# Designing a minibinder for the NatC auxiliary subunit

The target is N-alpha-acetyltransferase 38, the NatC auxiliary subunit from Saccharomycetaceae.

Target sequence: MDILKLSDFIGNTLIVSLTEDRILVGSLVAVDAQMNLLLDHVEERMGSSSRMMGLVSVPRRSVKTIMIDKPVLQELTANKVELMANIV

Starting binder sequence: MEEEVDVSSRVPVDVIEGGERRAREMEFDVTVRVPASASPEEVEREIALEILRLIRKKLEEEEN

Backbone model:
Amino acid sequence: MDILKLSDFIGNTLIVSLTEDRILVGSLVAVDAQMNLLLDHVEERMGSSSRMMGLVSVPRRSVKTIMIDKPVLQELTANKVELMANIV
Amino acid sequence: MEEEVDVSSRVPVDVIEGGERRAREMEFDVTVRVPASASPEEVEREIALEILRLIRKKLEEEEN
């Protein structure tokens, strides 16, 4: 939604696609103004195989798509909507 | 007046370099200055932001 920005997802799992066959799944620990990402506890998936990585930096130019678990998105959106409703 | 402290760490990071290439392994010495009252989460966030800054600086230097 327009009310959420990428930094709102810090501490949550992101699924980051690098290519159609190569994705990273990890916890977002930092993002900068250019949308460069730092992920931790990263699992790299390539086709049917996977490997574990630790702390991984993903430059913006390498990011194809960012996906977020729907329950996490719904929770964060609801928290933002509740805050806005209390302000008017 | 709140006292500040230095927190230092040596942090290994895998840096993604384009599509199908292997990640590049880097290691950074990170020092951040935080309030003595900073929570562990605040310290970790400051370290993470500094890591991103150092990675960007390193990659920009290599393009010259």

Every structure and effect on binding described here is computed rather than measured.

1. What does I16S+A48S do to the starting binder, our first baseline? Strand residue I16 rests against target L18, L24, V56 and V58 and pairs with the S57 backbone, while helix residue A48 meets target V29. Predicted affinity falls sharply, and no reliable binding position emerges. Losing nonpolar contact is a likely cause, though neither swap can be singled out.

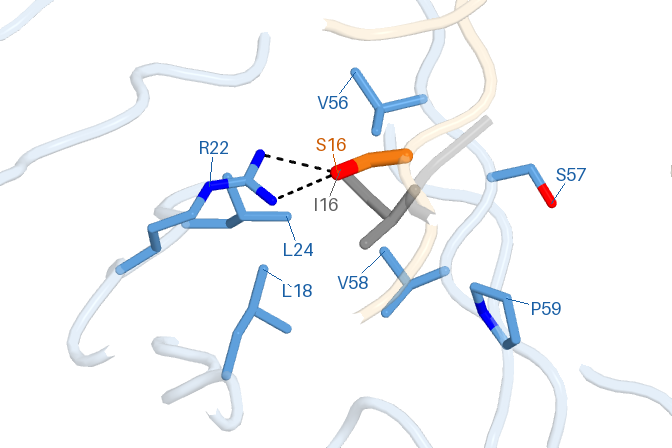
I16S near target L18, L24, V56 and V58, with the old side chain gray, the new one orange and target residues blue. In every panel, a dashed line is a polar contact in that particular model; the text counts only contacts that most of the models share.

2. How does E20D+L52M compare? Loop residue E20 has no lasting contact, whereas helix residue L52 sits against target A30, V31, N36 and L38. Predicted binding is essentially unchanged, so the baseline stays. D20 grazes target R22, and M52 keeps leucine's partners while adding target D32 and L37. Flexible, nonpolar methionine seems an adequate substitute.

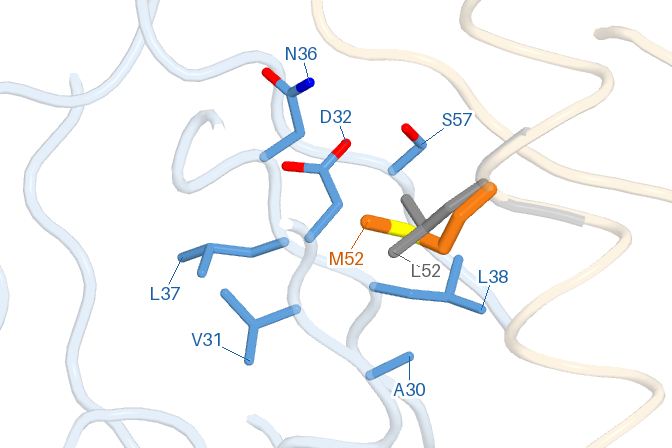
L52M among target A30, V31, D32, N36, L37 and L38.

3. What follows from E17L, at a loop position with no regular target partner? Computed binding holds about level, and the swap is dropped. L17 only brushes target S62. The binder backbone gains hydrogen bonds to target S62 and R22, while A48 loses target V29, with no evident net benefit.

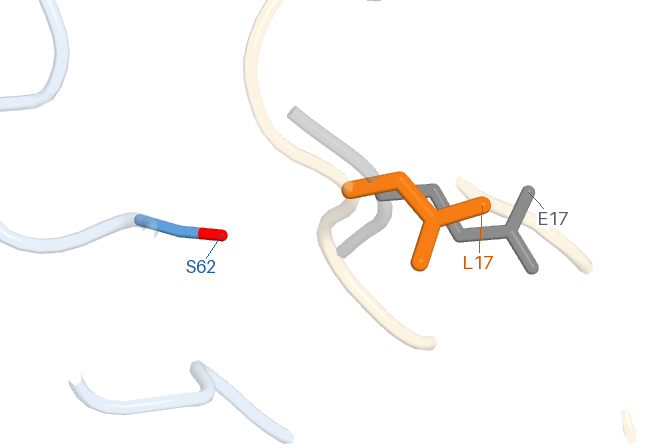
E17L beside target S62.

4. What about R21Q+L52Y? Loop residue R21 skims target R22, and L52 occupies the target patch around A30 and L38. This variant is expected to be a much weaker binder and is discarded. It cannot be placed with confidence, perhaps because tyrosine's rigid ring fits the patch poorly, although R21Q may contribute.

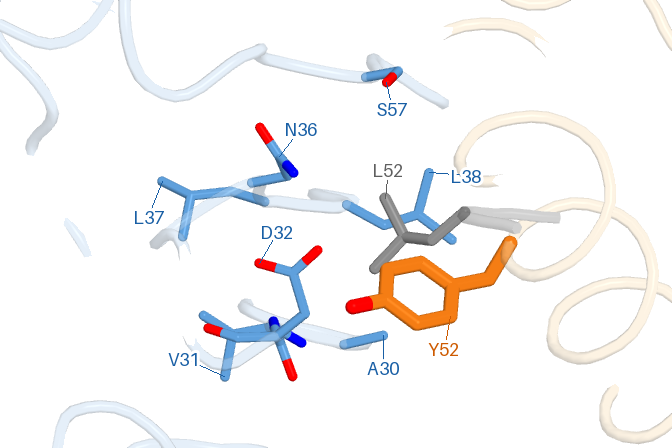
L52Y with target A30, V31, N36 and L38.

5. Does V15S+E20Y shift the balance? Strand residue V15 lies against target S57, while E20 lacks a steady partner. The modelled interaction stays about as strong, and neither swap is kept. S15 makes only light contact with target S57 and P59, and Y20 settles against target M46. A gain in the loop could be masking a loss in the strand.

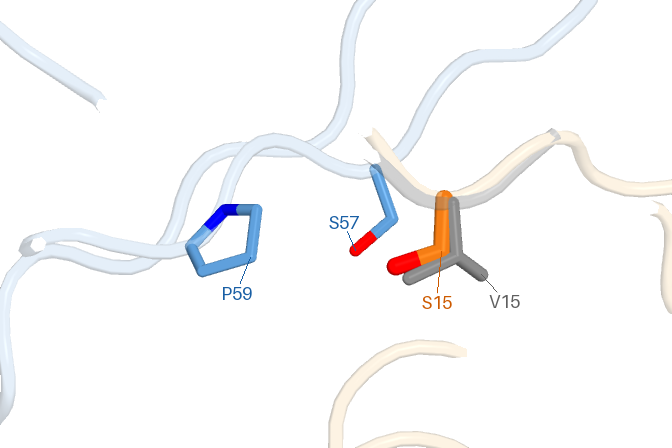
V15S next to target S57 and P59.

6. What happens with S8T+D14I, both in the strand? S8 has no consistent contact, while D14 touches target M53 and forms backbone hydrogen bonds with L55 and S57. Predicted binding is reduced, so the baseline stands. T8 remains unengaged and I14 retains aspartate's interactions, so the contacts do not explain the decline.

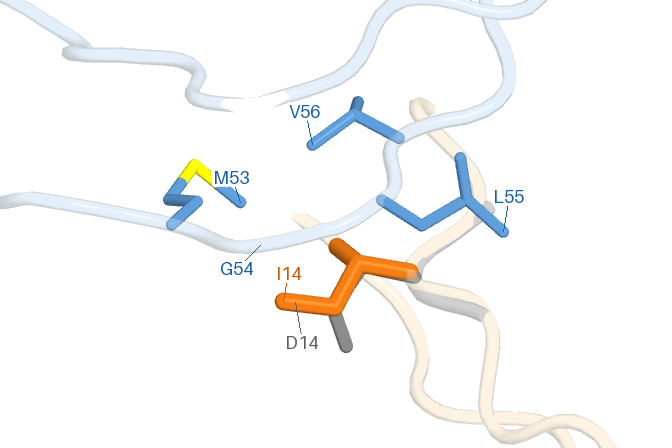
D14I alongside target M53, G54, L55 and V56.

7. How does the helix respond to E44R+A48G? E44 has no stable partner, and A48 leans on target V29. Computed binding goes up, making this the new baseline. R44 grazes target V29, G48 lightly meets target V29, A30 and L38, and binder L49 now reaches target A30. The helix may settle differently against this surface, but either swap could be responsible.

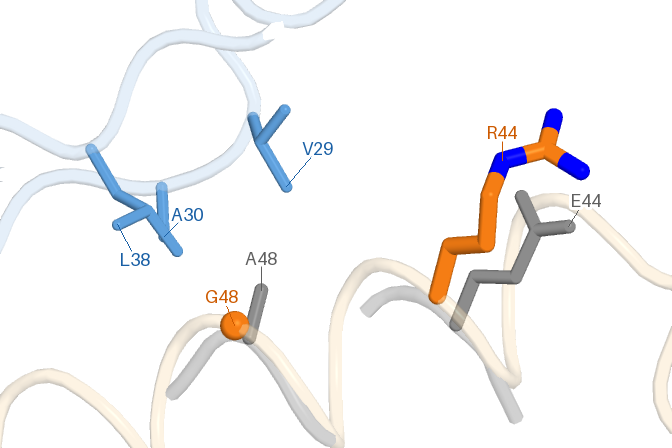
E44R+A48G facing target V29, A30 and L38.

8. What does E17L do on this baseline, where E17 still lacks a steady contact? Predicted affinity stays about the same, and E17 is retained. L17 again skims target S62, while binder L49 loses target A30. A nonpolar side chain apparently finds little to bury itself against here.

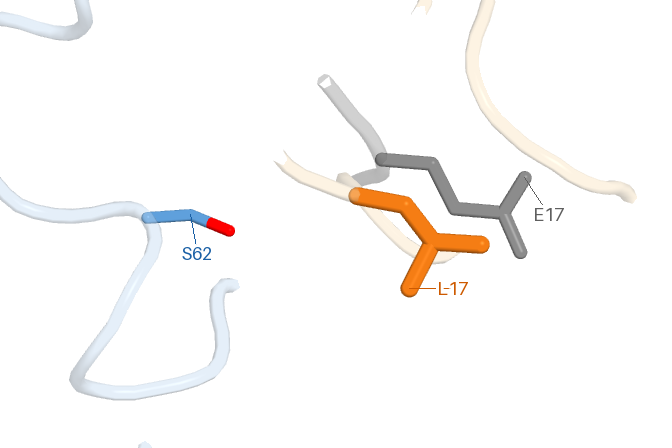
E17L near target S62.

9. What comes of an aromatic ring in the strand, I16F? Isoleucine nestles among target L18, L24, V56 and V58. The modelled interaction gets weaker, so I16 stays. F16 keeps the backbone pairing and adds target R22 and M53, but loses V58. Binder V15 also slips off target S57. Despite new contacts nearby, the ring probably suits this hydrophobic site less well than a compact, branched side chain.

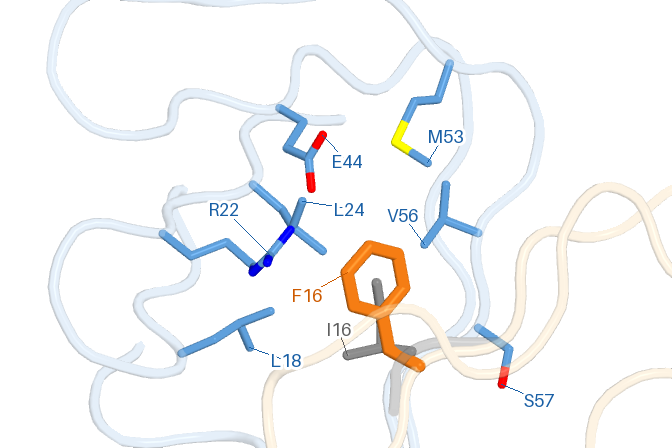
I16F amid target L18, R22, L24, M53 and V56.

10. How does E17D+L52K fare? E17 has no fixed partner, while L52 covers target A30, V31, N36 and L38. Computed binding goes down steeply, and the variant is set aside. No dependable bound arrangement appears. Placing lysine's charge on a largely nonpolar patch is a likelier cause than shortening the loop side chain.

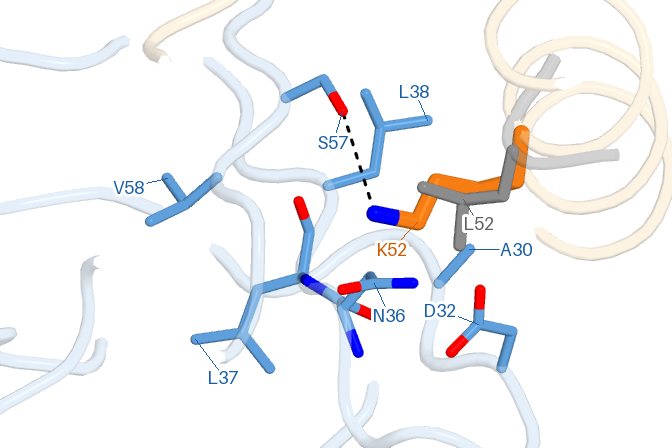
L52K with target A30, D32, N36 and L38.

11. What is the effect of E17W+R44M? E17 makes no persistent contact, and R44 just reaches target V29. Predicted affinity falls, leaving the baseline in place. W17 brushes target S62 and M44 brushes V29, while binder I16 and L49 lose target L24 and A30, respectively. The swaps seem to bury little and may disturb packing elsewhere.

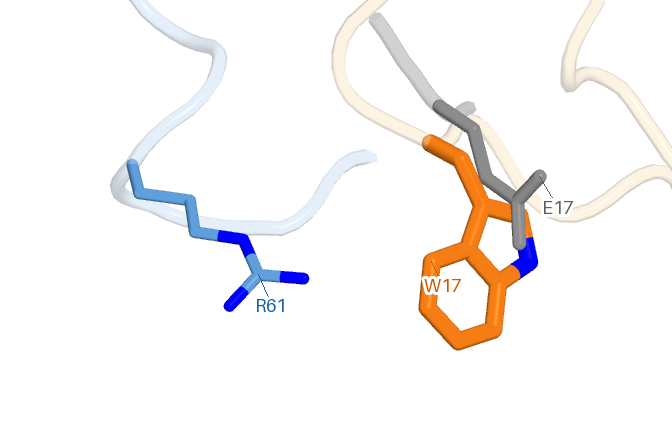
E17W beside target R61.

12. What if V15G removes the side chain that lies against target S57 and P59? The variant is expected to be a weaker binder and is not adopted. G15 keeps only a faint contact with target S57, and binder V13 loses target V56. Glycine probably both sacrifices packing and loosens the strand.

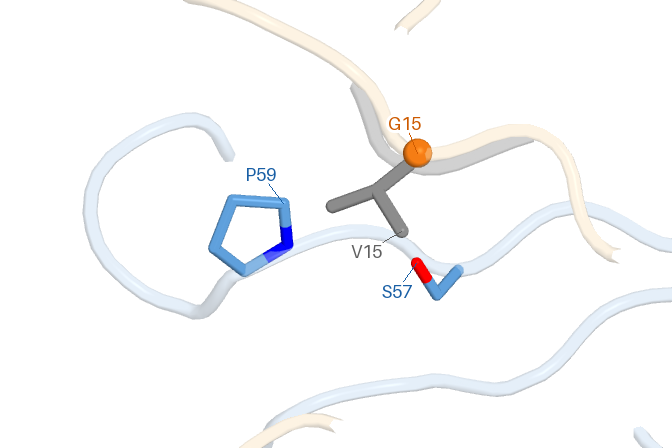
V15G opposite target S57 and P59.

13. What does the charge reversal R56E do, given that helix residue R56 forms a salt bridge with target D32? Predicted binding is roughly unchanged, and R56 remains. E56 puts a negative charge near target D32, and binder L49 loses target A30. The salt bridge apparently contributes little, perhaps because water screens the charges.

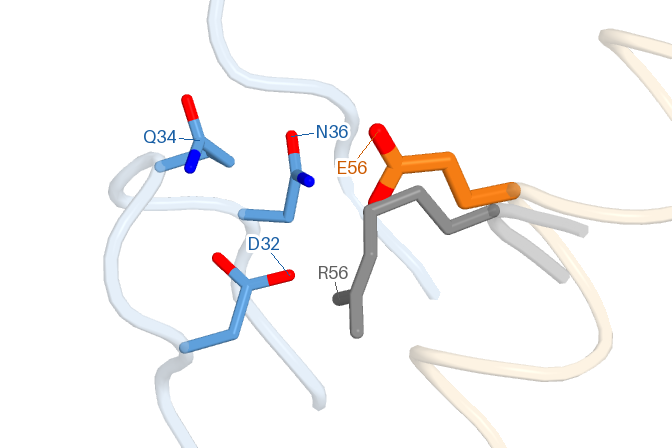
R56E near target D32, Q34 and N36.

14. Where does G18P+G48F lead? Loop residue G18 has no lasting contact, and G48 sits lightly by target V29, A30 and L38. Predicted affinity rises, and both swaps enter the baseline. P18 rests on target R61, F48 lies across target V29, L38 and L55, and the I16 backbone gains a hydrogen bond to target S62. Phenylalanine may bury more nonpolar surface while proline steadies the loop, but their shares are unknown.

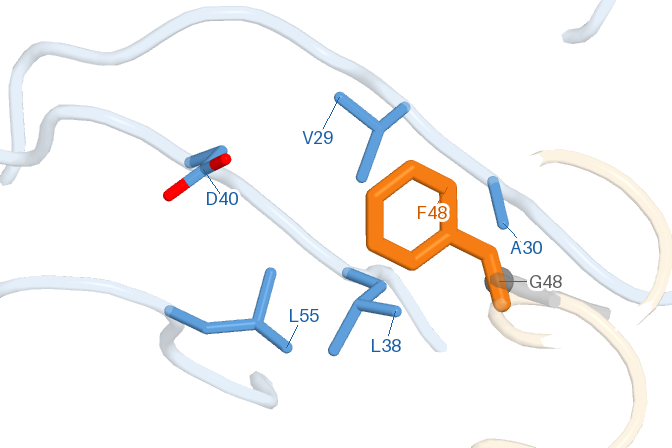
G48F with target V29, L38 and L55.

15. What results from A23L+L52E? Loop residue A23 grazes target R22 and M53, and L52 holds its patch around target A30 and L38. Predicted binding is greatly reduced, so neither swap is carried forward. The complex has no trustworthy arrangement. As with lysine, the cost of burying a charge at position 52 is a plausible reason, though A23L is not tested alone.

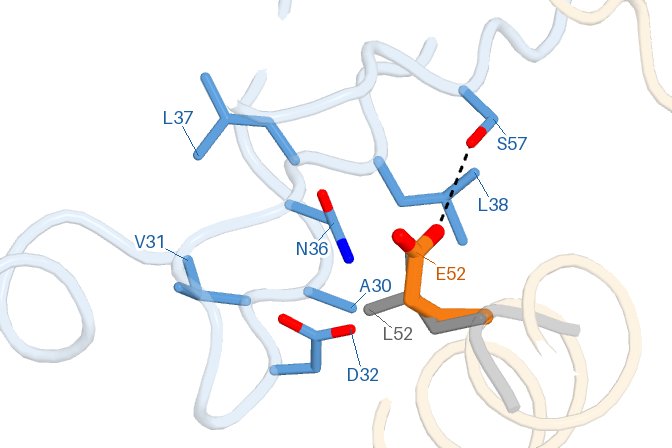
L52E among target A30, V31, D32 and L38.

16. How does R56Q compare with the arginine that pairs with target D32? The modelled interaction gets stronger, and the swap is kept. Q56 lies against target N36 and binder I55 gains target S57, while binder V13 and L52 lose target S57 and L38, respectively. Since glutamate brings no gain, the benefit may come from how a neutral amide fits here, beyond simply removing arginine.

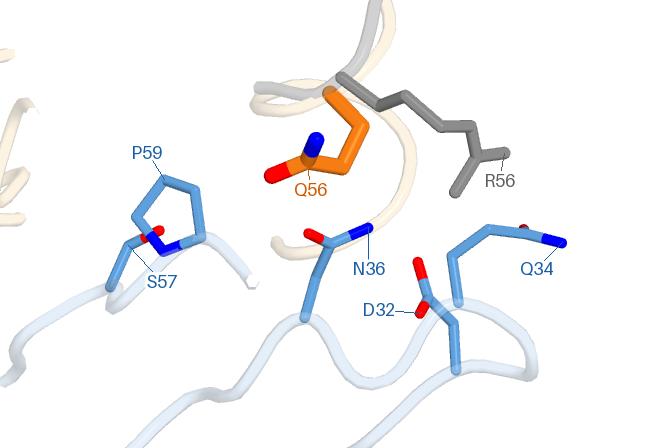
R56Q beside target D32, N36 and S57.

The best design overall carries G18P+E44R+A48F+R56Q relative to the start. It is expected to be a much stronger binder, and its interface is predicted with confidence.

Final binder sequence: MEEEVDVSSRVPVDVIEPGERRAREMEFDVTVRVPASASPEEVRREIFLEILRLIQKKLEEEEN

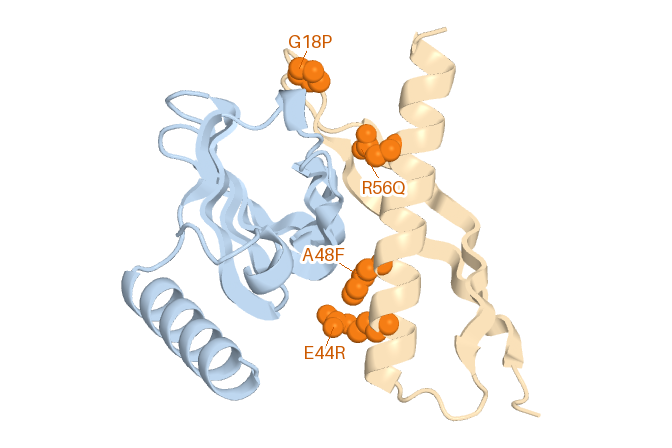
The whole final complex, with the target pale blue, the binder pale orange and side chains that differ from the start as orange spheres.

The predictions favor a binder strand, positions 13 to 16, that pairs with the backbone of target L55 and S57. Its preferred side chains are valine at 15 against target S57 and P59, and isoleucine at 16 against target L18, V56 and V58. Binder V13 and D14 add contacts with target M53, L55 and V56. In the adjoining loop, P18 meets target R61, and the backbone at 20 and 21 hydrogen-bonds to target R22.

On the binder helix, the predictions favor nonpolar F48, I51 and L52 over the target surface around V29, A30, V31 and L38, with I55 on target S57 and neutral Q56 on target N36. Methionine appears tolerable at 52. Support for P18, R44 and F48 comes only from paired swaps.

The predictions argue against glycine at 15 and phenylalanine at 16. Paired swaps also caution against serine at 16, isoleucine at 14, and tyrosine or either charge at 52. Extra hydrophobic bulk at 17 brings no computed benefit.